Target, the InsJ-like helix-turn-helix protein of insertion element IS150: MEKPTNQQYSFEIKKEVAERHRAGETAMDLAREFGLSSEQLVRAWSWKWRKGGDEALKPKPKGRPKGSVAPKPLSEEEKLRRQIARLEAENAYLKNCGT

Starting antibody, heavy (VH) and light (VL) variable domains, each chain numbered sequentially from its first residue: VH: QVQLQQSGAELVKPGASVKLSCKASGYTFTSGLMYWVKQRPGQGLEWIGEIRPENGETNFNEKFKSKATLTVDKSSSTAYMQLSSLTSEDSAVYYCTRYVDVWYWGQGTLVTVSA VL: DIQMTQSPASLSVSVGETVTITCRASENKDGDVAWYQQKQGKSPQLLVYANAALYDGVPSRFSGSGSGTQYSLKINSLQSEDFGSYYCQHEANYILTFGGGTKLEIK

Computed backbone of the complex, before any changes:
Amino acid sequence: MEKPTNQQYSFEIKKEVAERHRAGETAMDLAREFGLSSEQLVRAWSWKWRKGGDEALKPKPKGRPKGSVAPKPLSEEEKLRRQIARLEAENAYLKNCGT
Amino acid sequence: QVQLQQSGAELVKPGASVKLSCKASGYTFTSGLMYWVKQRPGQGLEWIGEIRPENGETNFNEKFKSKATLTVDKSSSTAYMQLSSLTSEDSAVYYCTRYVDVWYWGQGTLVTVSA
Amino acid sequence: DIQMTQSPASLSVSVGETVTITCRASENKDGDVAWYQQKQGKSPQLLVYANAALYDGVPSRFSGSGSGTQYSLKINSLQSEDFGSYYCQHEANYILTFGGGTKLEIK
């Protein structure tokens, strides 16, 4: 049986798991108690919650263009476009770095 | 859109202090943590410390505990880092960074300590 | 405080090769390791967090592994856009430590 690639867990479950993991419970025990597919989920939720709070565990807002958020492997054109933007930023930095 | 806008480059003398700012916009400032990172030219990254804007709690890399002071102003959604007793070892780019729904970085602030 | 020993310090490889970068913690703190890529003149970009979780939008040719004191970042079928510097970052008990970095150069 293949492991789920996008298994749905509620925000409330993610938050409880993250809180308890940060309070000292192990990822193994929490994965077992909540029937999670792996300890890695516990570690990922703990990481997100500690760094970004509740908002980091919530689903992405509806109405946000999905294509504008989910990065893909860059096309050659997009790589060049990013190089141009970087060089423009570097030029601005060098212009301001007069000392 | 989420932005972290850092203050401009600083040229300062040894022994002085400098206060760097990081103004946040486009998200709930008090949710989560704000981090500060040092990168000397041509060298790697060093974590300085973190602050929780909600309540002002901090954690520091021990190396920077007496060097850096982190504060926030919730009314202006701005995080600050003060560096004291500057030496040439403090010449570096300093970043503020924050995870929200993706990972955001400020543009960096160059501090140059020169006699 | 722990020390993170990252190796190799630099590496010159061809497109299509597989690369492994390692980080060793000086002691086991049951921490989390993240991996960052930094292009010249840009801020670091997260690749992997929580030891093995692939950050959204990062190509699947990147993978992280490890626990305890030994951690690795693997890049399969290296692409030309993968050159740059790579850093591990260990976190335990609210203390973060970066590795010394690896410069990845494409032949």

All structures here are computed, and every effect reported below rests on how a structure prediction model scores the interface, not on a laboratory measurement.

## Trial 1: light D30G

The substitution light D30G, in CDR-L1, is level with the starting design by the score, so the starting design remains the working design. D30 forms a salt bridge with R43 of the target. G30 has no side chain to replace it and makes no lasting contact, and the neighboring light D32 loses its own salt bridge with R43 as well. The level score suggests that these charge pairs add little in this setting.

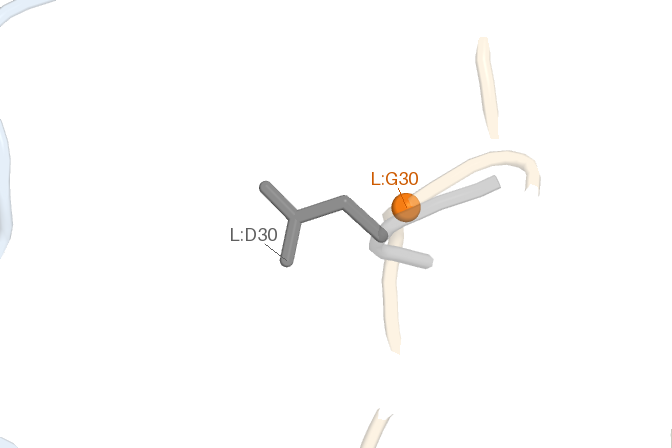
Close-up of light D30G, old side chain gray and new one orange; no target residue, which would be blue, is close enough to be drawn. Here and below, any dashes link polar atoms that lie close in one sampled model; some don't hold up in repeat predictions, and the text doesn't count them.

## Trial 2: heavy S31N

In CDR-H1, the substitution heavy S31N makes no real difference by the score, and the working design is unchanged. The S31 side chain hydrogen-bonds to the backbone of target G52. N31 loses that bond and only grazes target G52 and E55. Both residues are small, polar and uncharged, which may be why the exchange costs so little.

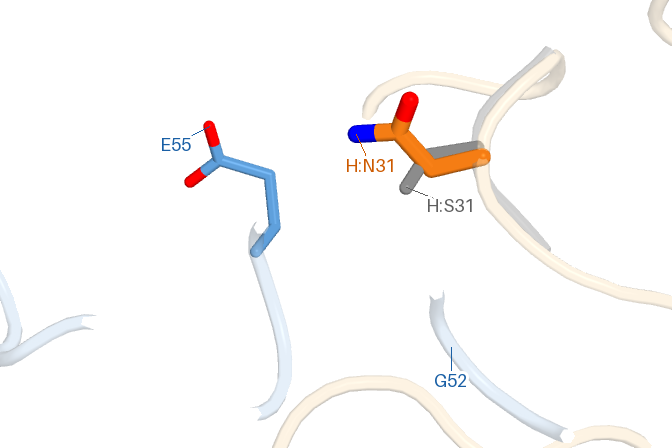
Close-up of heavy S31N with G52 and E55 of the target.

## Trial 3: heavy L33E

Heavy L33E, also in CDR-H1, scores about even with the working design and is not carried forward. L33 packs against target R50 and shares a backbone-to-backbone hydrogen bond with target K51. E33 keeps the backbone bond but loses the packing, and no salt bridge with R50 appears despite the opposite charges. The pose shifts, and light Y94 picks up packing and a hydrogen bond with target R22, which may offset the loss.

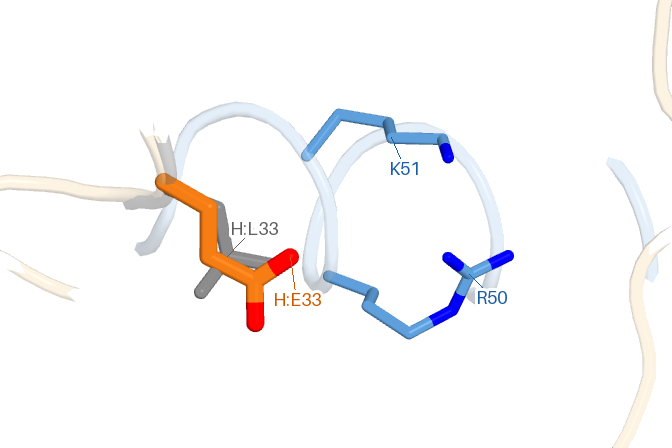
Close-up of heavy L33E with R50 and K51 of the target.

## Trial 4: heavy L33M with heavy V100H

This mutant joins heavy L33M in CDR-H1 to heavy V100H in CDR-H3. The calculation neither favors nor disfavors the pair, and the working design stands. M33 keeps the backbone bond to target K51 but not the packing on R50. H100 packs on target E55, where V100 has only a glancing contact with A56. The pose moves, and heavy Y35 loses its hydrogen bond to K51. Gains and losses may cancel, but the two substitutions cannot be judged separately.

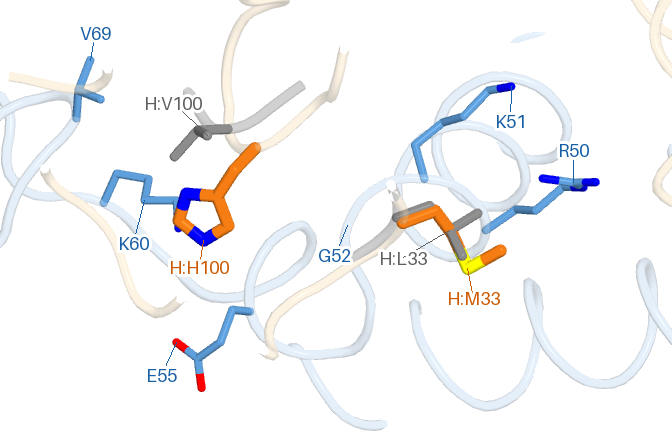
Close-up of heavy L33M and heavy V100H with R50, K51, G52, E55, K60 and V69 of the target.

## Trial 5: light Y94D

The substitution light Y94D, in CDR-L3, is favored by the calculation, and the mutant becomes the working design. Y94 packs on target R50. D94 still packs there and adds salt bridges with both R50 and R22 of the target. A negative charge between two arginines is a natural match, and that probably accounts for the gain.

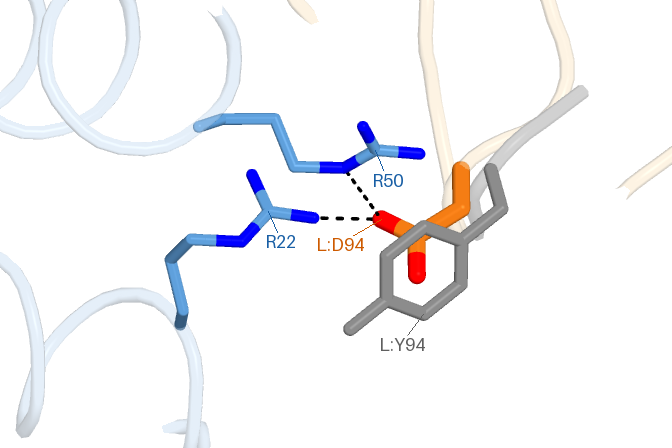
Close-up of light Y94D with R22 and R50 of the target.

## Trial 6: heavy L33N with light A92V

Here heavy L33N in CDR-H1 is combined with light A92V in CDR-L3. The double mutant is superior by the score and is carried forward. N33 gives up the packing on target R50 and the backbone bond to K51, keeping only a light touch on K51. Neither A92 nor V92 holds a lasting target contact. As the pose shifts, heavy S31 loses its bond to G52, heavy E50 loses its salt bridge with R50, and light D32 swaps R43 for R50. The contacts do not explain the gain, nor does this trial show which substitution brings it.

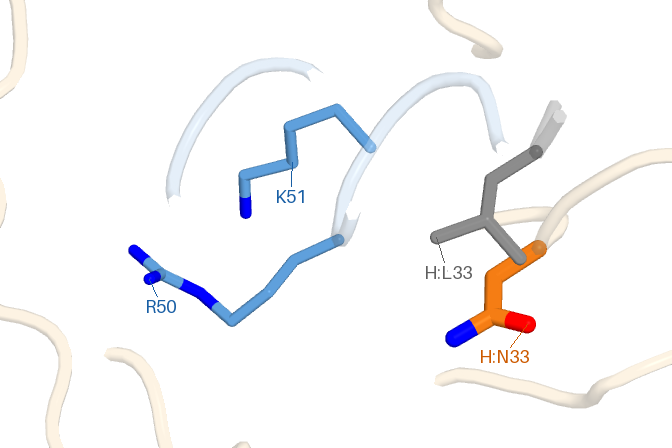
Close-up of heavy L33N with R50 and K51 of the target.

## Trial 7: light A52E

Light A52E, in CDR-L2, comes out even with the working design, which is kept. A52 lightly touches target Q40, and E52 packs on it more fully in a shifted pose. Because glutamine is neutral, the added negative charge finds no charged partner there, which may be why the extra contact earns nothing.

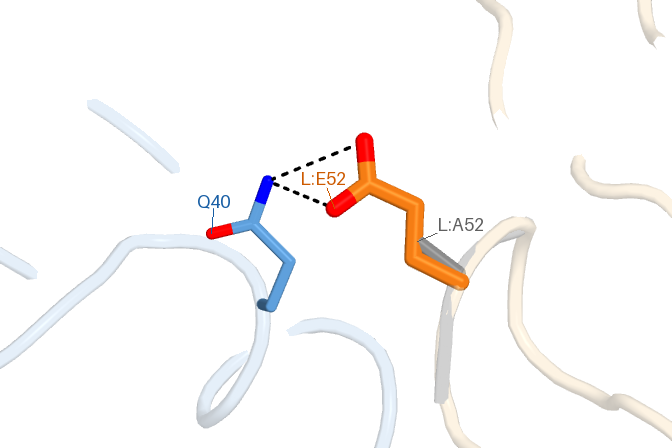
Close-up of light A52E with Q40 of the target.

## Trial 8: heavy N33L

This trial puts leucine back at heavy 33 while light V92 stays. The mutant is disfavored by the calculation, and N33 is retained. L33 regains its packing on target R50 and its backbone bond to K51. Heavy S31 again bonds to the backbone of G52, heavy E50 again pairs with R50, and heavy Y35 gains a hydrogen bond to R50, while light D32 loses its salt bridge with R50. More contacts thus come with a lower score, which the contact list cannot explain. The result does tie at least part of the earlier gain to N33; the share due to V92 remains unknown.

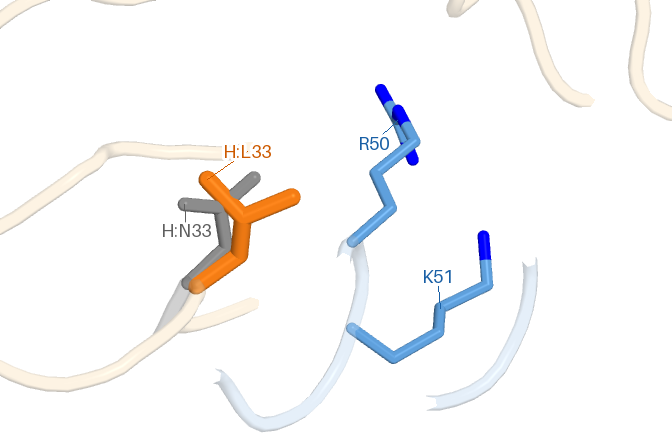
Close-up of heavy N33L with R50 and K51 of the target.

## Trial 9: light N51H

The CDR-L2 substitution light N51H scores far below the working design and is dropped. N51 has only a slight contact with target R43. With H51 the model settles on no reliable pose, so there are no new contacts to compare. Histidine's bulkier ring may fit poorly here, but nothing in the contacts confirms it.

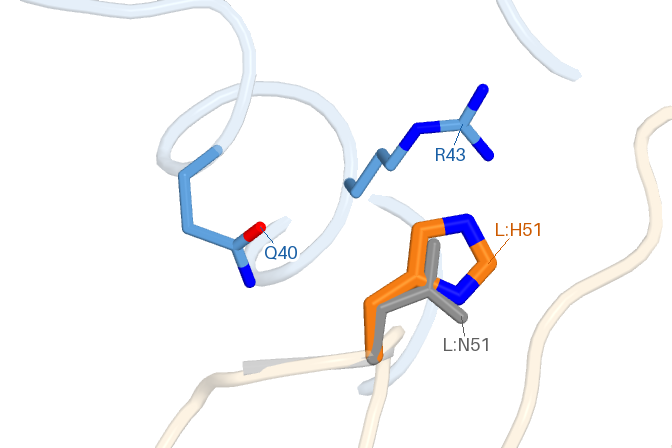
Close-up of light N51H with Q40 and R43 of the target.

## Trial 10: light D32G

Light D32G, in CDR-L1, is strongly disfavored by the calculation, leaving the working design in place. D32 forms a salt bridge with target R50. Glycine removes the side chain and its charge, and the predicted pose is no longer dependable. Losing a negative charge beside an arginine is the likely cause.

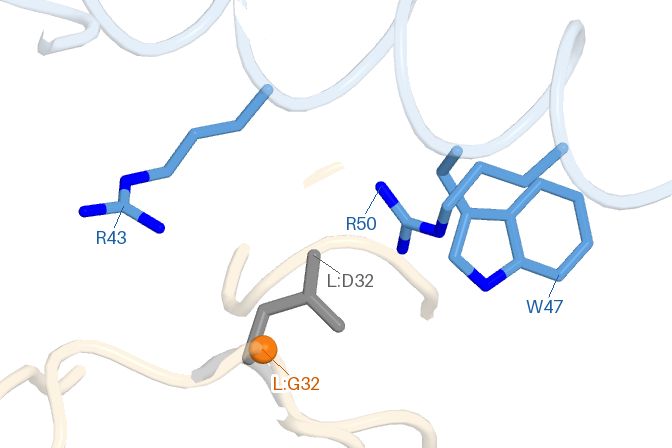
Close-up of light D32G with R43, W47 and R50 of the target.

## Trial 11: light A53S

By the score, light A53S in CDR-L2 is on a par with the working design, which does not change. A53 makes slight contact with Q40 and A44 of the target, whereas S53 forms a hydrogen bond to Q40. The pose also shifts so that heavy-chain framework residues Q3, A9 and L11 pack on target P71, R86 and A92. These additions bring no visible benefit, and the contacts do not say why.

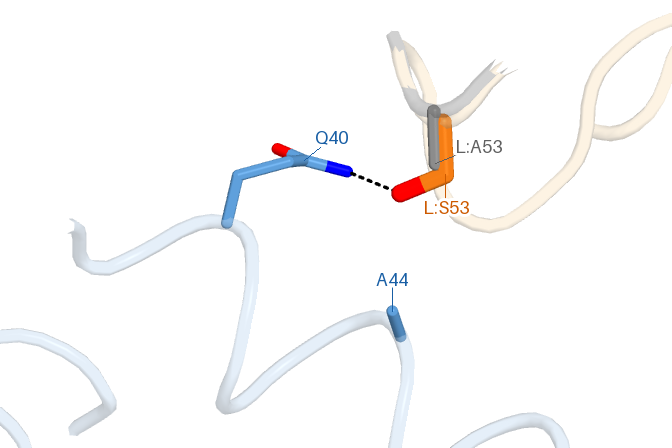
Close-up of light A53S with Q40 and A44 of the target.

## Trial 12: light Y49L

Light Y49L, a framework substitution beside CDR-L2, is inferior by the score, so tyrosine stays. Y49 packs on A44, W47 and K48 of the target. L49 keeps A44 and W47 but loses K48, even as heavy Q3, A9 and L11 gain packing on target P71, A85 and A92. Leucine is greasy but not aromatic, and the missing ring may be what costs the mutant.

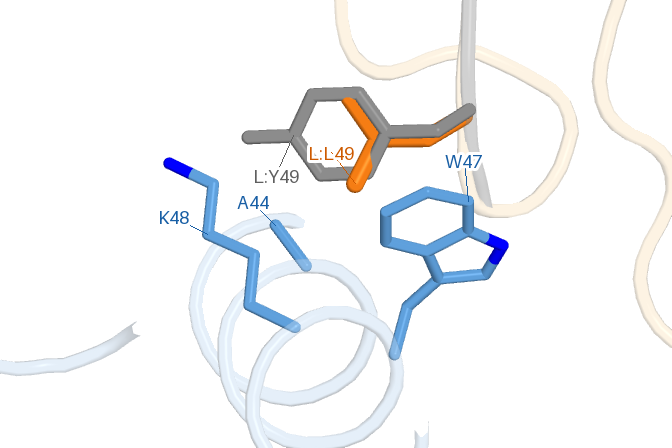
Close-up of light Y49L with A44, W47 and K48 of the target.

## Trial 13: light Y49R

At the same framework position, light Y49R falls far below the working design and is not kept. R49 holds none of the packing that Y49 has on target A44, W47 and K48. Light L46 comes off W47, and light D30 and D32 lose their salt bridges with R43 and R50. On the heavy side, S31 and N33 regain backbone hydrogen bonds to G52 and K51, and E50 pairs with R50, but the score still drops. A positive charge near the target's lysine and arginines is probably unwelcome.

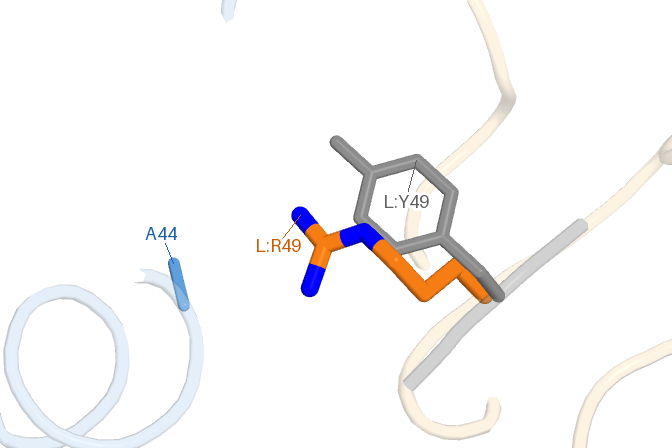
Close-up of light Y49R with A44 of the target.

## Trial 14: light A53S with light E91K

This mutant pairs light A53S in CDR-L2 with light E91K in CDR-L3. It is far inferior by the score, and neither substitution is adopted. E91 forms salt bridges with R50 and K51 of the target; with K91 in place, no trustworthy pose emerges. Since A53S alone leaves the score level on this same background, E91K, alone or in combination, is the likelier source of the drop. Lysine would set a positive charge against two others.

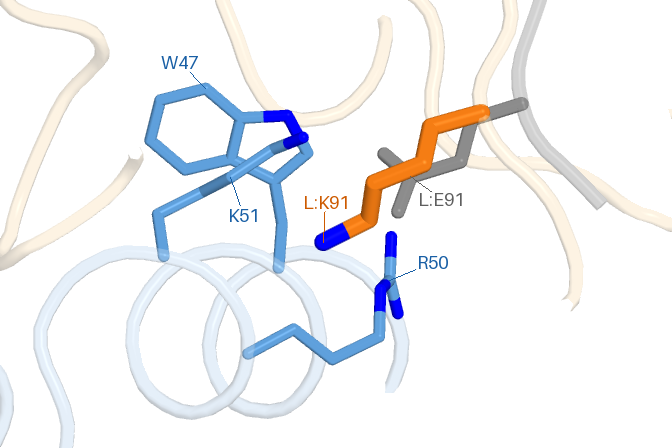
Close-up of light E91K with W47, R50 and K51 of the target.

## Trial 15: light D32Y

Light D32Y returns to CDR-L1 and scores well below the working design, which is retained. D32 pairs with target R50, and tyrosine cannot supply that negative charge. As with glycine at this position, the model finds no pose worth reading. Loss of the charge is an explanation that fits both substitutions.

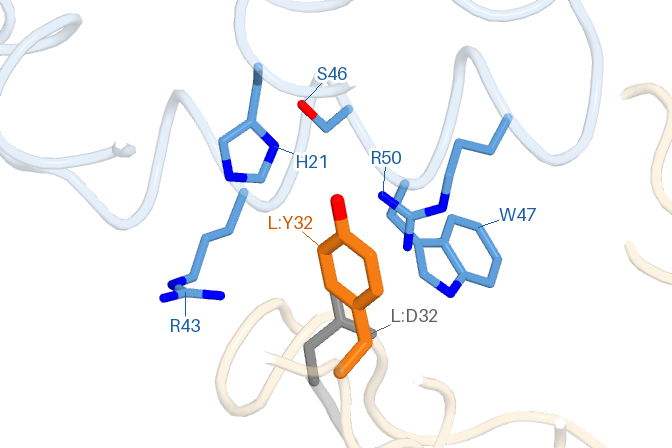
Close-up of light D32Y with H21, R43, S46, W47 and R50 of the target.

## Trial 16: heavy W103Q

The calculation favors heavy W103Q, in CDR-H3, and the mutant becomes the working design. W103 packs on W47 and K51 of the target. Q103 leaves both, packs on S68 and shares a backbone-to-backbone hydrogen bond with V69. The pose shifts, and heavy N33 gains a backbone bond with K51. Glutamine's smaller, polar side chain may suit the serine better, though the contacts do not settle why losing the tryptophan packing pays.

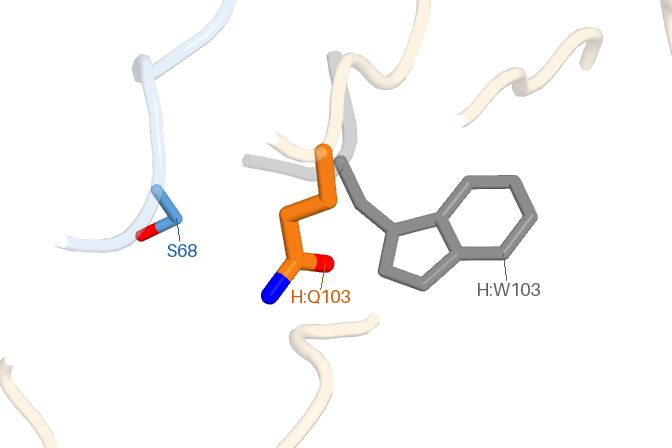
Close-up of heavy W103Q with S68 of the target.

## Trial 17: light G31K

Light G31K, in CDR-L1, is disfavored by the calculation and is set aside. Both G31 and K31 only brush target R43. Around them, light D32 loses its salt bridge with R50, and light E91 trades K51 for R22, while heavy E50 and Y35 gain contacts with R50. Adding a positive charge next to an arginine probably works against the mutant.

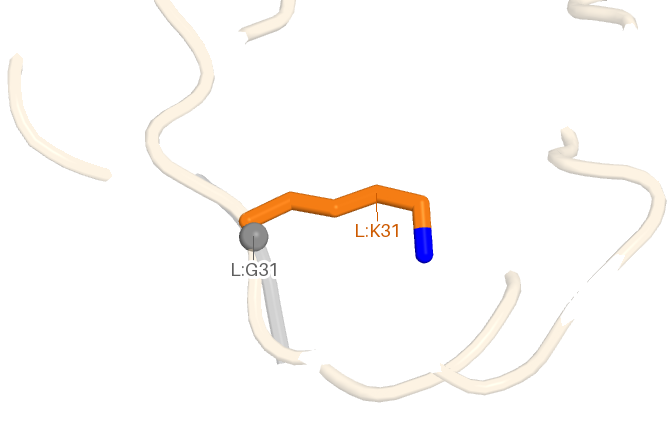
Close-up of light G31K; no target residue is close enough to be drawn.

## Trial 18: light Y55S

Light Y55S, in CDR-L2, scores above the working design and replaces it. The Y55 side chain hydrogen-bonds to the backbone of target G67, and the residue packs on G67 and S68. S55 has no lasting target contact. In the shifted pose, heavy S31 gains a backbone-to-backbone bond with G53, and the N33 side chain bonds to the backbone of R50. These heavy-chain gains may outweigh what the smaller serine gives up.

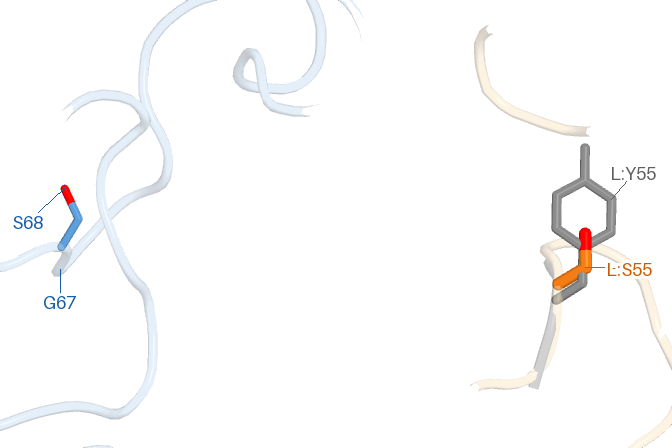
Close-up of light Y55S with G67 and S68 of the target.

## Final design

The last working design is the overall best and scores far above the start. It carries heavy L33N and W103Q with light Y55S, A92V and Y94D.

Final antibody, heavy and light variable domains: VH: QVQLQQSGAELVKPGASVKLSCKASGYTFTSGNMYWVKQRPGQGLEWIGEIRPENGETNFNEKFKSKATLTVDKSSSTAYMQLSSLTSEDSAVYYCTRYVDVQYWGQGTLVTVSA VL: DIQMTQSPASLSVSVGETVTITCRASENKDGDVAWYQQKQGKSPQLLVYANAALSDGVPSRFSGSGSGTQYSLKINSLQSEDFGSYYCQHEVNDILTFGGGTKLEIK

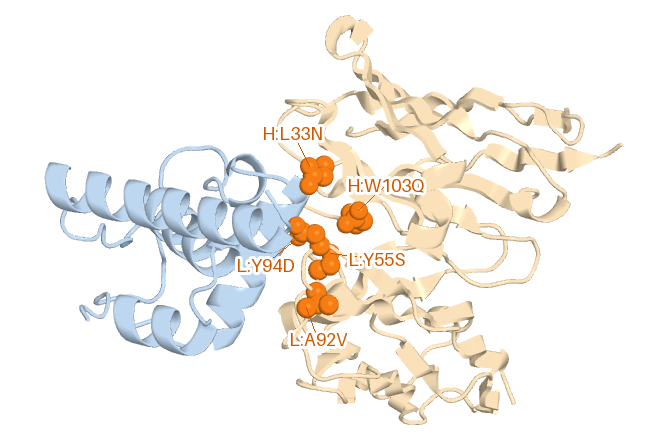
The whole final complex, target pale blue and binder pale orange, with the side chains that differ from the start as orange spheres.

## What this target wants from a binder

The target's site is rich in arginine and lysine around an exposed W47, and the predictions favor acidic and aromatic side chains against it. Light 94 favors aspartate, which pairs with R22 and R50. Light 91 is best left as glutamate, facing K51; lysine there fails badly, though only tested alongside A53S. Light 32 also favors aspartate, since glycine and tyrosine both score far lower, even though D32 has no lasting contact in the final pose. Light 49 needs tyrosine against A44, W47 and K48: leucine is worse and arginine much worse.

On the heavy chain, N33 is preferred to leucine, and Y99 packs on W47, K48, K51 and A56. Heavy E50 with R50, light D56 with K60, and light L46 and A50 on W47 complete the core, but none of these, nor Y99, is varied here.

More contact is not always better: glutamine at heavy 103 and serine at light 55 outscore larger aromatic residues. Heavy 31 and light 52 and 53 tolerate the changes tried, as does light 30 in the starting design. What to avoid is added positive charge at light 31, 49 and probably 91, and histidine at light 51.